# Reading the interface between a minibinder and alkylmercury lyase

The binder covers a patch of bacterial alkylmercury lyase made of helical segments, a loop and a neighbouring strand. All structures and binding outcomes here are computational predictions, with no affinity measurements behind them.

Target sequence: MIEFQYFNDCPNASTTLNNLKTLIKKNVININEVKIVEIESPEDAAKLNFQGSPTILINGIDIYTGEIPDNTNFSCRYYLFDGKRTGIMSEEYIKLKYEEYKIKQK

Starting 66-residue minibinder: SEEEEEENQFELLKLIFKDELEEKVKKKGEKFTEEILDKIVRKVLYRAIKNGEDVIEAMKLYLKED

The two are predicted to dock like this:
């Protein structure tokens, strides 16, 4: 189960969402494994241990940290990829993590 | 449940293909509305389920047709 979590005011969320959509269109990721969750309040963010927008969980595990979220950050999230600070998770990174976690479930 | 799974697919197909469907509808000189989006996606999803077809491929085929 892939869960894409976001809130509406983070412009990088739409770019990462488009990257996820592309993987679904290519049948790399099965559409039946995907859930999209909009975080609408600080209360919802706390309840879900939201890590900032956007966040992708695979089976409850944050694909960037490799850990189960245990705190809350109701803000626009940034990542460090190849020494560059970005709010975007690439299509290639999402695909890599999806395949990695799919193999580990076996 | 199968009904919950079907509704999740319906909403995701709308989200994933909205822009492409809008472009297709507008190229025909038609008005793009939420009702039109719903009708197209429901039709494609229903046909795909009935025929045991992949829903993503069914939507791609629809977009290629005139």
């Amino acid at each position: 189960m892939i869960e894409f979590q976001y809130f509406n005011d983070c412009p990088n969320a739409s770019t990462t969402l488009n990257n996820l959509k592309t993987l679904i269109k290519k049948n790399v990721i099965n559409i039946n494994e995907v859930k999209i969750v909009e975080i609408e309040s600080p209360e919802d963010a706390a309840k879900l241990n939201f890590q900032g927008s956007p966040t992708i969980l695979i089976n409850g595990i944050d694909i960037y940290t490799g850990e189960i979220p245990d705190n809350t950050n109701f803000s626009c999230r940034y990542y460090l990829f190849d020494g560059k600070r970005t709010g975007i998770m690439s299509e290639e990174y999402i695909k890599l993590k999806y395949e990695e976690y799919k193999i580990k479930q076996k | 449940s199968e009904e919950e799974e079907e509704e999740n697919q319906f909403e995701l197909l709308k989200l994933i293909f909205k822009d492409e469907l809008e472009e297709k509808v507008k190229k025909k000189g038609e008005k793009f509305t939420e009702e039109i989006l719903d009708k197209i996606v429901r039709k494609v999803l229903y046909r795909a389920i009935k025929n045991g077809e992949d829903v993503i491929e069914a939507m791609k085929l629809y977009l290629k047709e005139d």

On the target, Lys21, Ile24, Lys25, Ile31 and Asn32 are helical, Asn27 sits in the loop, and Val34, Lys35 and Ile36 lie on the strand. The binder meets them with helix 1 (including positions 5 to 20), loop position 54 and helix 3 (including 55 to 60). Every substitution is in the binder, and each trial is compared with the parent sequence, the best design up to that point.

## Trial 1

E5K, L12V and E20V together are predicted to weaken binding. The shorter Val12 still touches target Ile31 and Val34 but no longer reaches Ile36, and Val20 cannot replace Glu20's salt bridge to target Lys25. Lys5 loses a marginal contact with target Asn32. Binder Val55 settles against target Ile31, apparently without compensating.

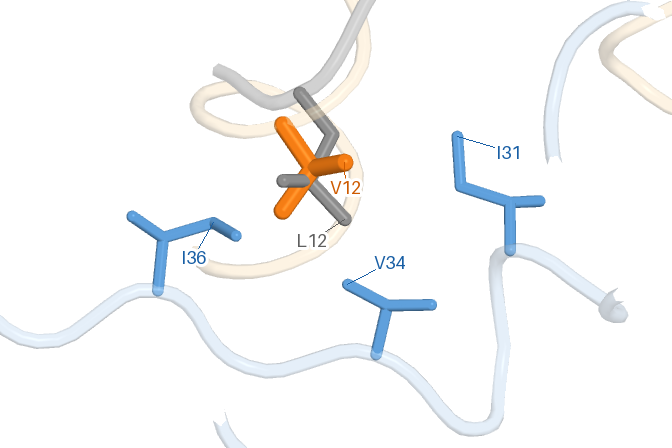
L12V beside target Ile31, Val34 and Ile36, with the old side chain gray, the new one orange and target residues blue. The close-ups each come from a single predicted structure, whose polar contacts are dashed; only those that persist from model to model count as bonds in the text.

## Trial 2

With Q9N, E20W, I56S and E57L, predicted binding weakens sharply. No reliable complex emerges, so only the old contacts offer clues. In the parent sequence, Ile56 rests against target Ile24, Lys25 and Asn27, while Gln9 and Glu57 hydrogen-bond to target Asn32 and Asn27 respectively. Serine offers little nonpolar surface, and tryptophan cannot keep Glu20's salt bridge.

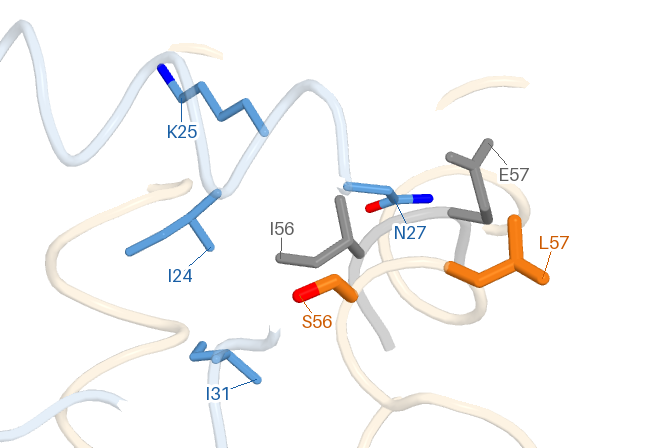
I56S and E57L near target Ile24, Lys25, Asn27 and Ile31.

## Trial 3

Combining E5R, E20P, I56D and E57R is predicted to weaken binding greatly. The binder's placement is uncertain. Plausibly, Asp56 puts a charge where hydrocarbon fitted, while Pro20 removes the salt bridge and strains helix 1.

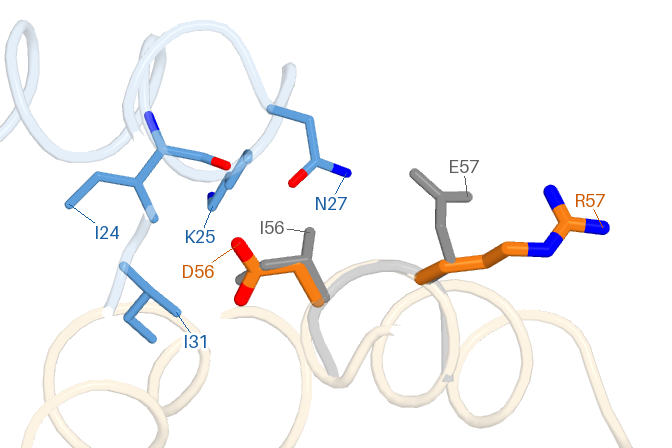
I56D and E57R overlaid on the parent's pose, with target Ile24, Lys25, Asn27 and Ile31.

## Trial 4

E20N, V55A and E57W are predicted to weaken binding substantially. Asn20 hydrogen-bonds to target Lys25, but without the attraction of opposite charges. Trp57 drops the bond to target Asn27, Ala55 loses a faint touch on target Ile31, and binder Ile56 leaves target Ile24. Helix 3 seems to loosen its grip.

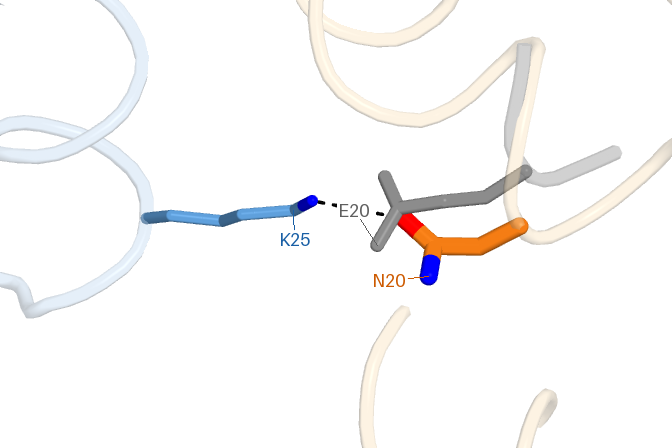
E20N beside target Lys25.

## Trial 5

N8H, L12I, Y46D and I56V are predicted to strengthen binding, and all four enter the parent sequence. Asn8 hydrogen-bonded to the backbone of target Val34; His8 keeps that bond, adds one to the Ile31 backbone and leans against Asn32. That may explain the gain, though no variant isolates it.

Ile12 now touches only target Ile31, and Val56 trades target Ile24 and Asn27 for Ile31 while keeping Lys25. Binder Ile16 swaps packing against target Lys25 for a backbone hydrogen bond. Position 46, in helix 2, stays off the interface.

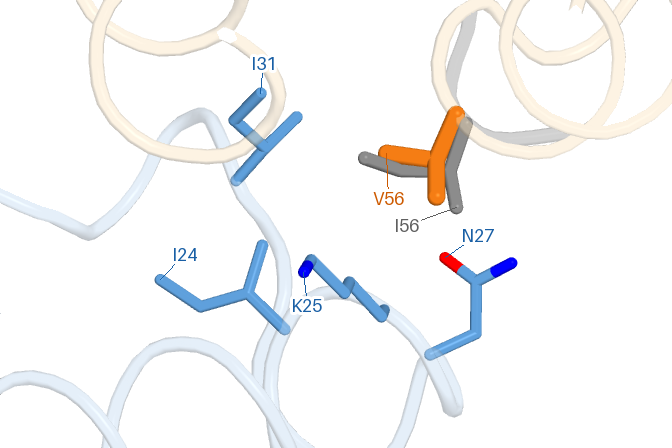
I56V among target Ile24, Lys25, Asn27 and Ile31.

## Trial 6

The set L13Y, F17L, V56P and E57P is predicted to weaken binding severely, and yields no trustworthy pose. Proline lacks a backbone NH, so two in succession could distort helix 3 where it meets the target loop. The set also alters Leu13's contact with target Ile31 and Phe17's with target Lys25.

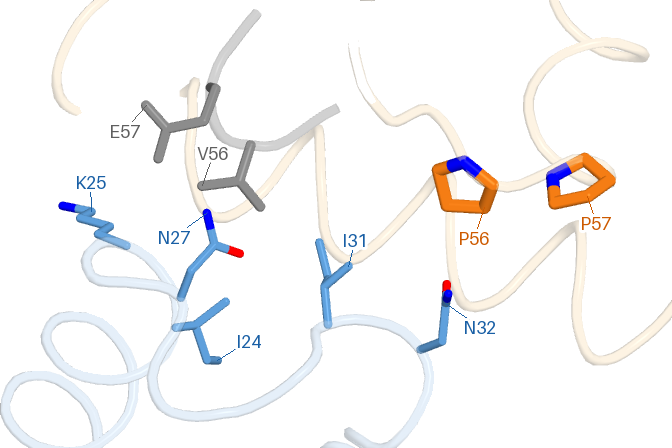
V56P and E57P overlaid on the parent's pose, with target Ile24, Lys25, Asn27, Ile31 and Asn32.

## Trial 7

I16V, K43R, K50A and D54N are predicted to strengthen binding, and this variant becomes the parent sequence. Val16 nestles against target Lys21, Ile24 and Lys25, replacing the backbone bond to Lys25 with packing. Asp54 had come to merely graze target Asn27, whereas Asn54 hydrogen-bonds to it, a natural pairing of amides.

Binder Ile12 regains target Val34, and Val56 regains Asn27, suggesting a closer fit. Positions 43 and 50 make no lasting target contact, so their contribution is unclear.

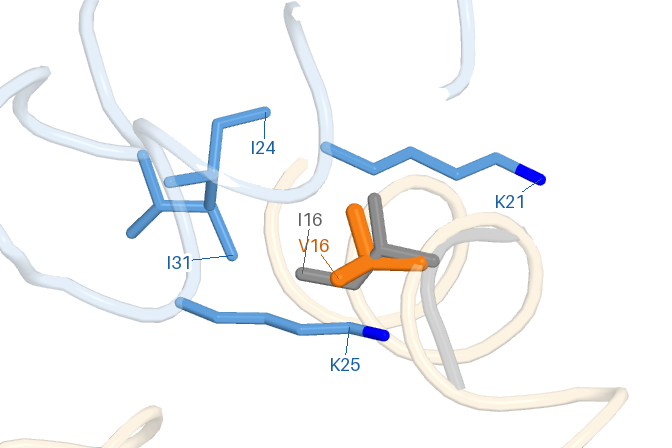
I16V among target Lys21, Ile24, Lys25 and Ile31.

## Trial 8

Together, E5K, L13Y, L15V and E57D are predicted to weaken binding. Val15 keeps its backbone bond to target Lys21 but loses leucine's packing against target Leu17, Lys21 and Ile36. Tyr13 stays on target Ile31 and adds a hydrogen bond to Asn32, yet binder positions 5, 8 and 9 all let go of that asparagine. His8 also loses the target Ile31 backbone.

Asp57 retains the bond to target Asn27, and some packing appears elsewhere, so the cost probably lies along helix 1.

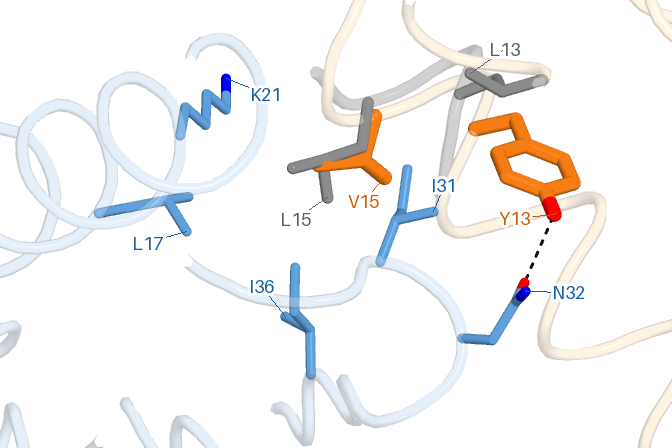
L15V and L13Y with target Leu17, Lys21, Ile31, Asn32 and Ile36.

## Trial 9

Predicted binding weakens greatly with E5H, V16W, E20Q and V56L. The model finds no convincing arrangement. Both valines lay against target Ile24 and Lys25, where larger side chains, especially tryptophan, may not fit. Gln20 also removes the charge that paired with that lysine.

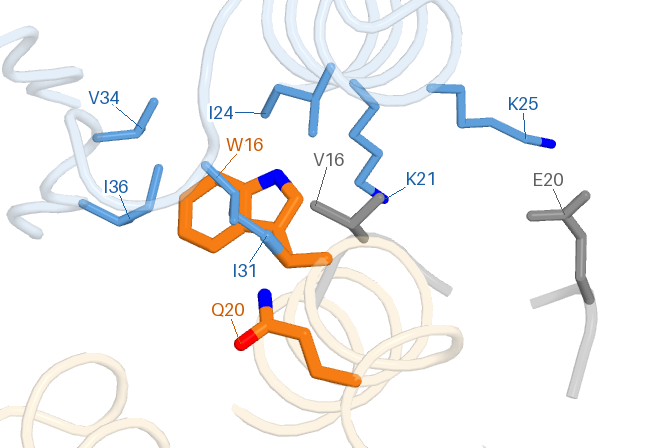
V16W and E20Q with target Lys21, Ile24, Lys25, Ile31, Val34 and Ile36.

## Trial 10

E5Q, Q9E, F17Y and E57A are predicted to weaken binding. Glu9 keeps the hydrogen bond to target Asn32 and adds packing, though Gln5 loses that residue. Tyr17 lies against target Lys25 as phenylalanine did. The likelier trouble is at the target loop: Ala57 cannot bond to Asn27, and binder Asn54 releases it too. Binder Val56 also slips off target Ile31.

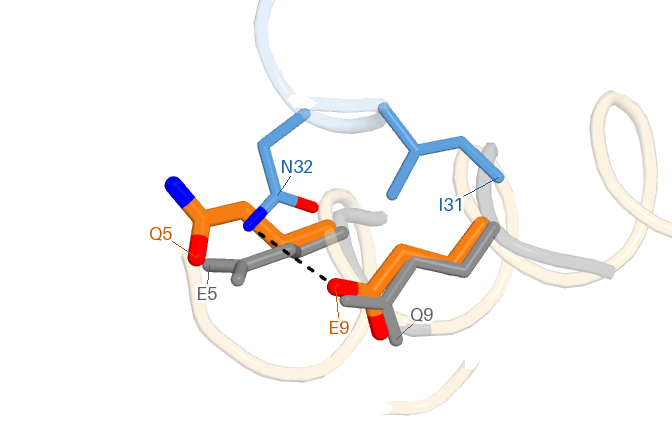
Q9E and E5Q near target Ile31 and Asn32.

## Trial 11

The combination of Q9E, L15I and E20K is predicted to weaken binding. Lys20 replaces the salt bridge with a like charge near target Lys25, a probable penalty. Ile15 holds target Ile36 and its backbone bond to Lys21, but sheds packing against target Leu17 and Lys21. Glu9 still bonds to target Asn32, while binder His8 loses the Ile31 backbone.

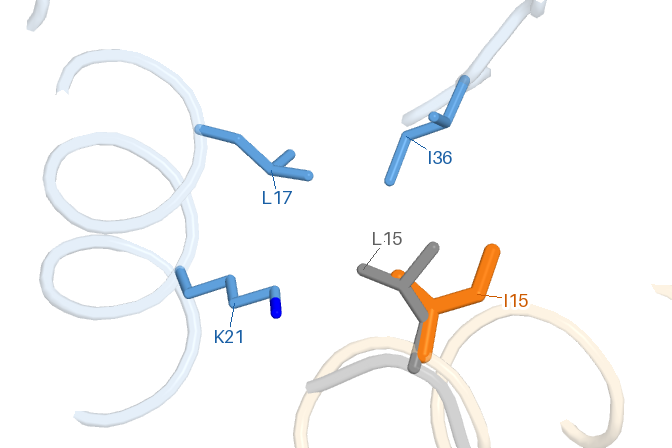
L15I beside target Leu17, Lys21 and Ile36.

## Trial 12

I12Y, L13W, V16W and V56Y are predicted to weaken binding drastically. The complex cannot be modelled with confidence. The replaced aliphatic side chains covered target Ile24, Ile31 and Val34, and filling all these positions with aromatic rings probably crowds the surfaces apart.

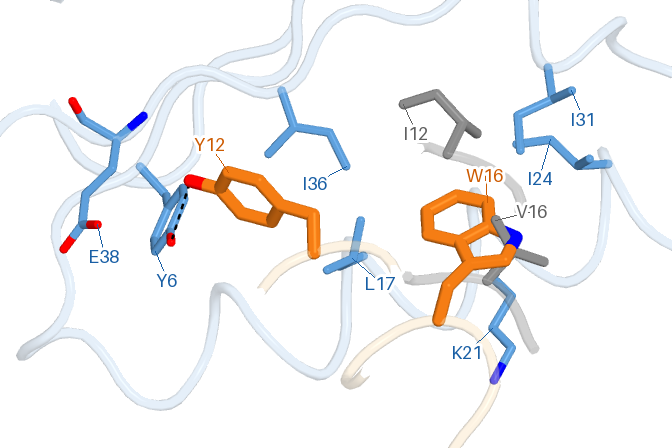
V16W and I12Y with target Tyr6, Leu17, Lys21, Ile24, Ile31, Ile36 and Glu38.

## Trial 13

Q9R, I12T, F17Q and V56T are predicted to weaken binding by a wide margin. Thr56 is shaped like valine but polar, and loses target Ile24 and Ile31. Thr12 keeps target Ile31 and Val34, though its hydroxyl probably suits them poorly. Arg9 and Gln17 only brush target Asn32 and Lys25 respectively. Binder His8 abandons its backbone bonds and Asn32, touching target Lys35 instead.

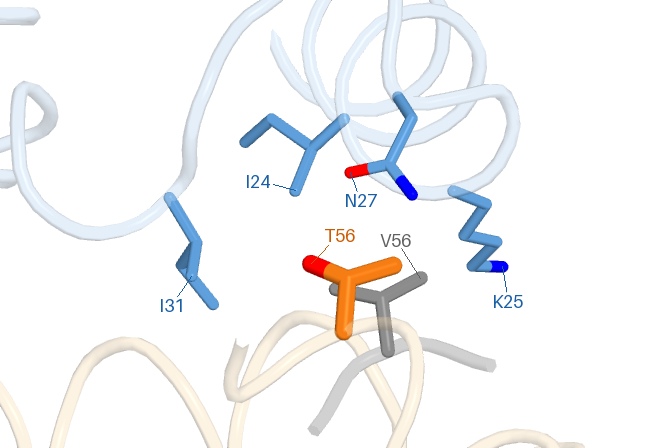
V56T among target Ile24, Lys25, Asn27 and Ile31.

## Trial 14

L15I, E20D and M59V are predicted to strengthen binding, and all are carried forward. The shorter Asp20 preserves the salt bridge to target Lys25, and Ile15 makes the same contacts as in trial 11. Binder Ile12 extends to target Ile36, Val56 leaves target Asn27, and position 59 stays off the interface.

These contacts do not fully explain the gain. Since L15I also appears in trial 11, its companions seem to decide the difference, consistent with position 20 needing an acid.

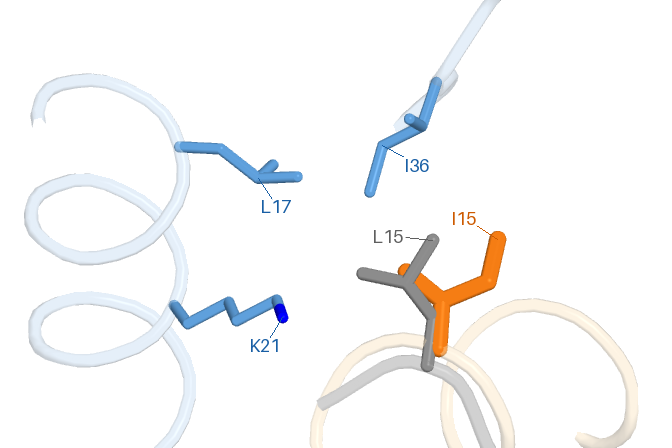
L15I with target Leu17, Lys21 and Ile36.

## Trial 15

F17G, V55K, E57N and K60Y are predicted to weaken binding heavily, leaving no dependable pose. Glycine removes the ring that lay against target Lys25 and may destabilize helix 1. Tyrosine may not reproduce Lys60's hydrogen bond to that same lysine's backbone, and Lys55 brings a charge close to target Ile31.

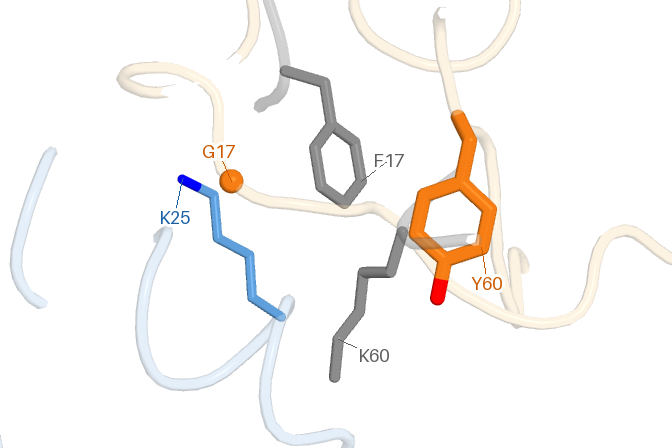
K60Y and F17G overlaid on the parent's pose, with target Lys25.

## Trial 16

With I15L, V16D, V56Q and E57Y, predicted binding weakens markedly. How the binder would sit is unresolved. Leu15 was present in earlier parent sequences, so suspicion falls on the polar Asp16 and Gln56 facing target Ile24, and on replacing Glu57, which bonded to target Asn27.

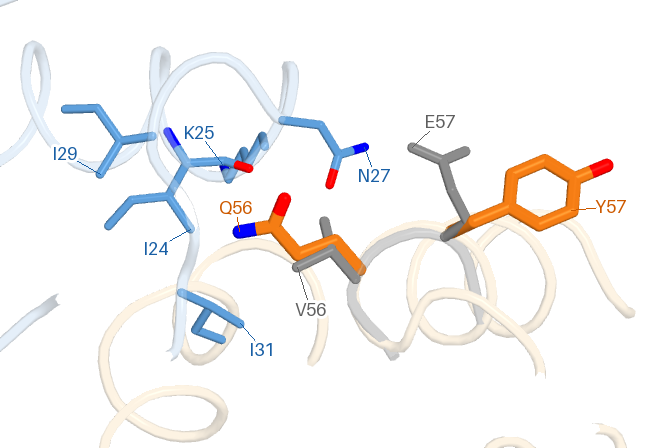
V56Q and E57Y overlaid on the parent's pose, with target Ile24, Lys25, Asn27, Ile29 and Ile31.

## What this target wants

The best design comes from trial 14. It has a confidently modelled interface and is predicted to bind far more strongly than the start.

Final sequence: SEEEEEEHQFEILKIVFKDDLEEKVKKKGEKFTEEILDKIVRRVLDRAIANGENVVEAVKLYLKED

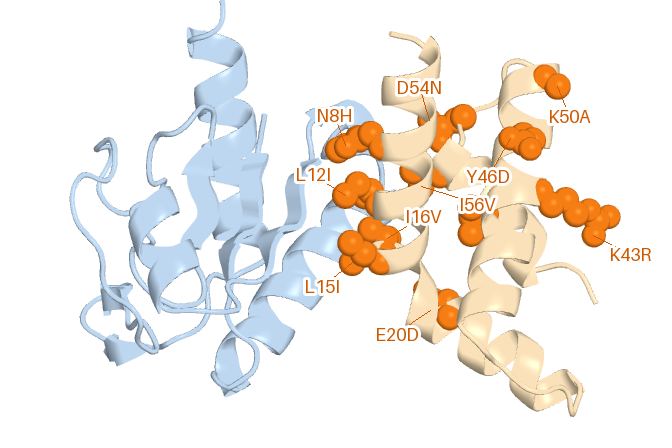
The whole final complex, with the target pale blue, the binder pale orange and side chains that differ from the start as orange spheres.

The predictions favor a compact aliphatic centre: binder Ile12, Leu13, Ile15, Val16 and Val56, covering target Ile24, Ile31, Val34 and Ile36 and the adjacent lysines.

Around it, they favor specific partners. Target Lys25 takes an acid at binder position 20, the ring of Phe17 and a hydrogen bond from Lys60 to its backbone. Target Asn27 pairs with binder Asn54 and Glu57, and target Asn32 with binder Glu5 and Gln9. Binder His8 bonds to the backbone of target Ile31 and Val34.

They disfavor bulky or polar side chains at binder positions 12, 16 and 56, proline in the contacting helices, and giving up the acid at 20 or the hydrogen bond from 57. Because substitutions always came in groups, each single-position preference remains an inference.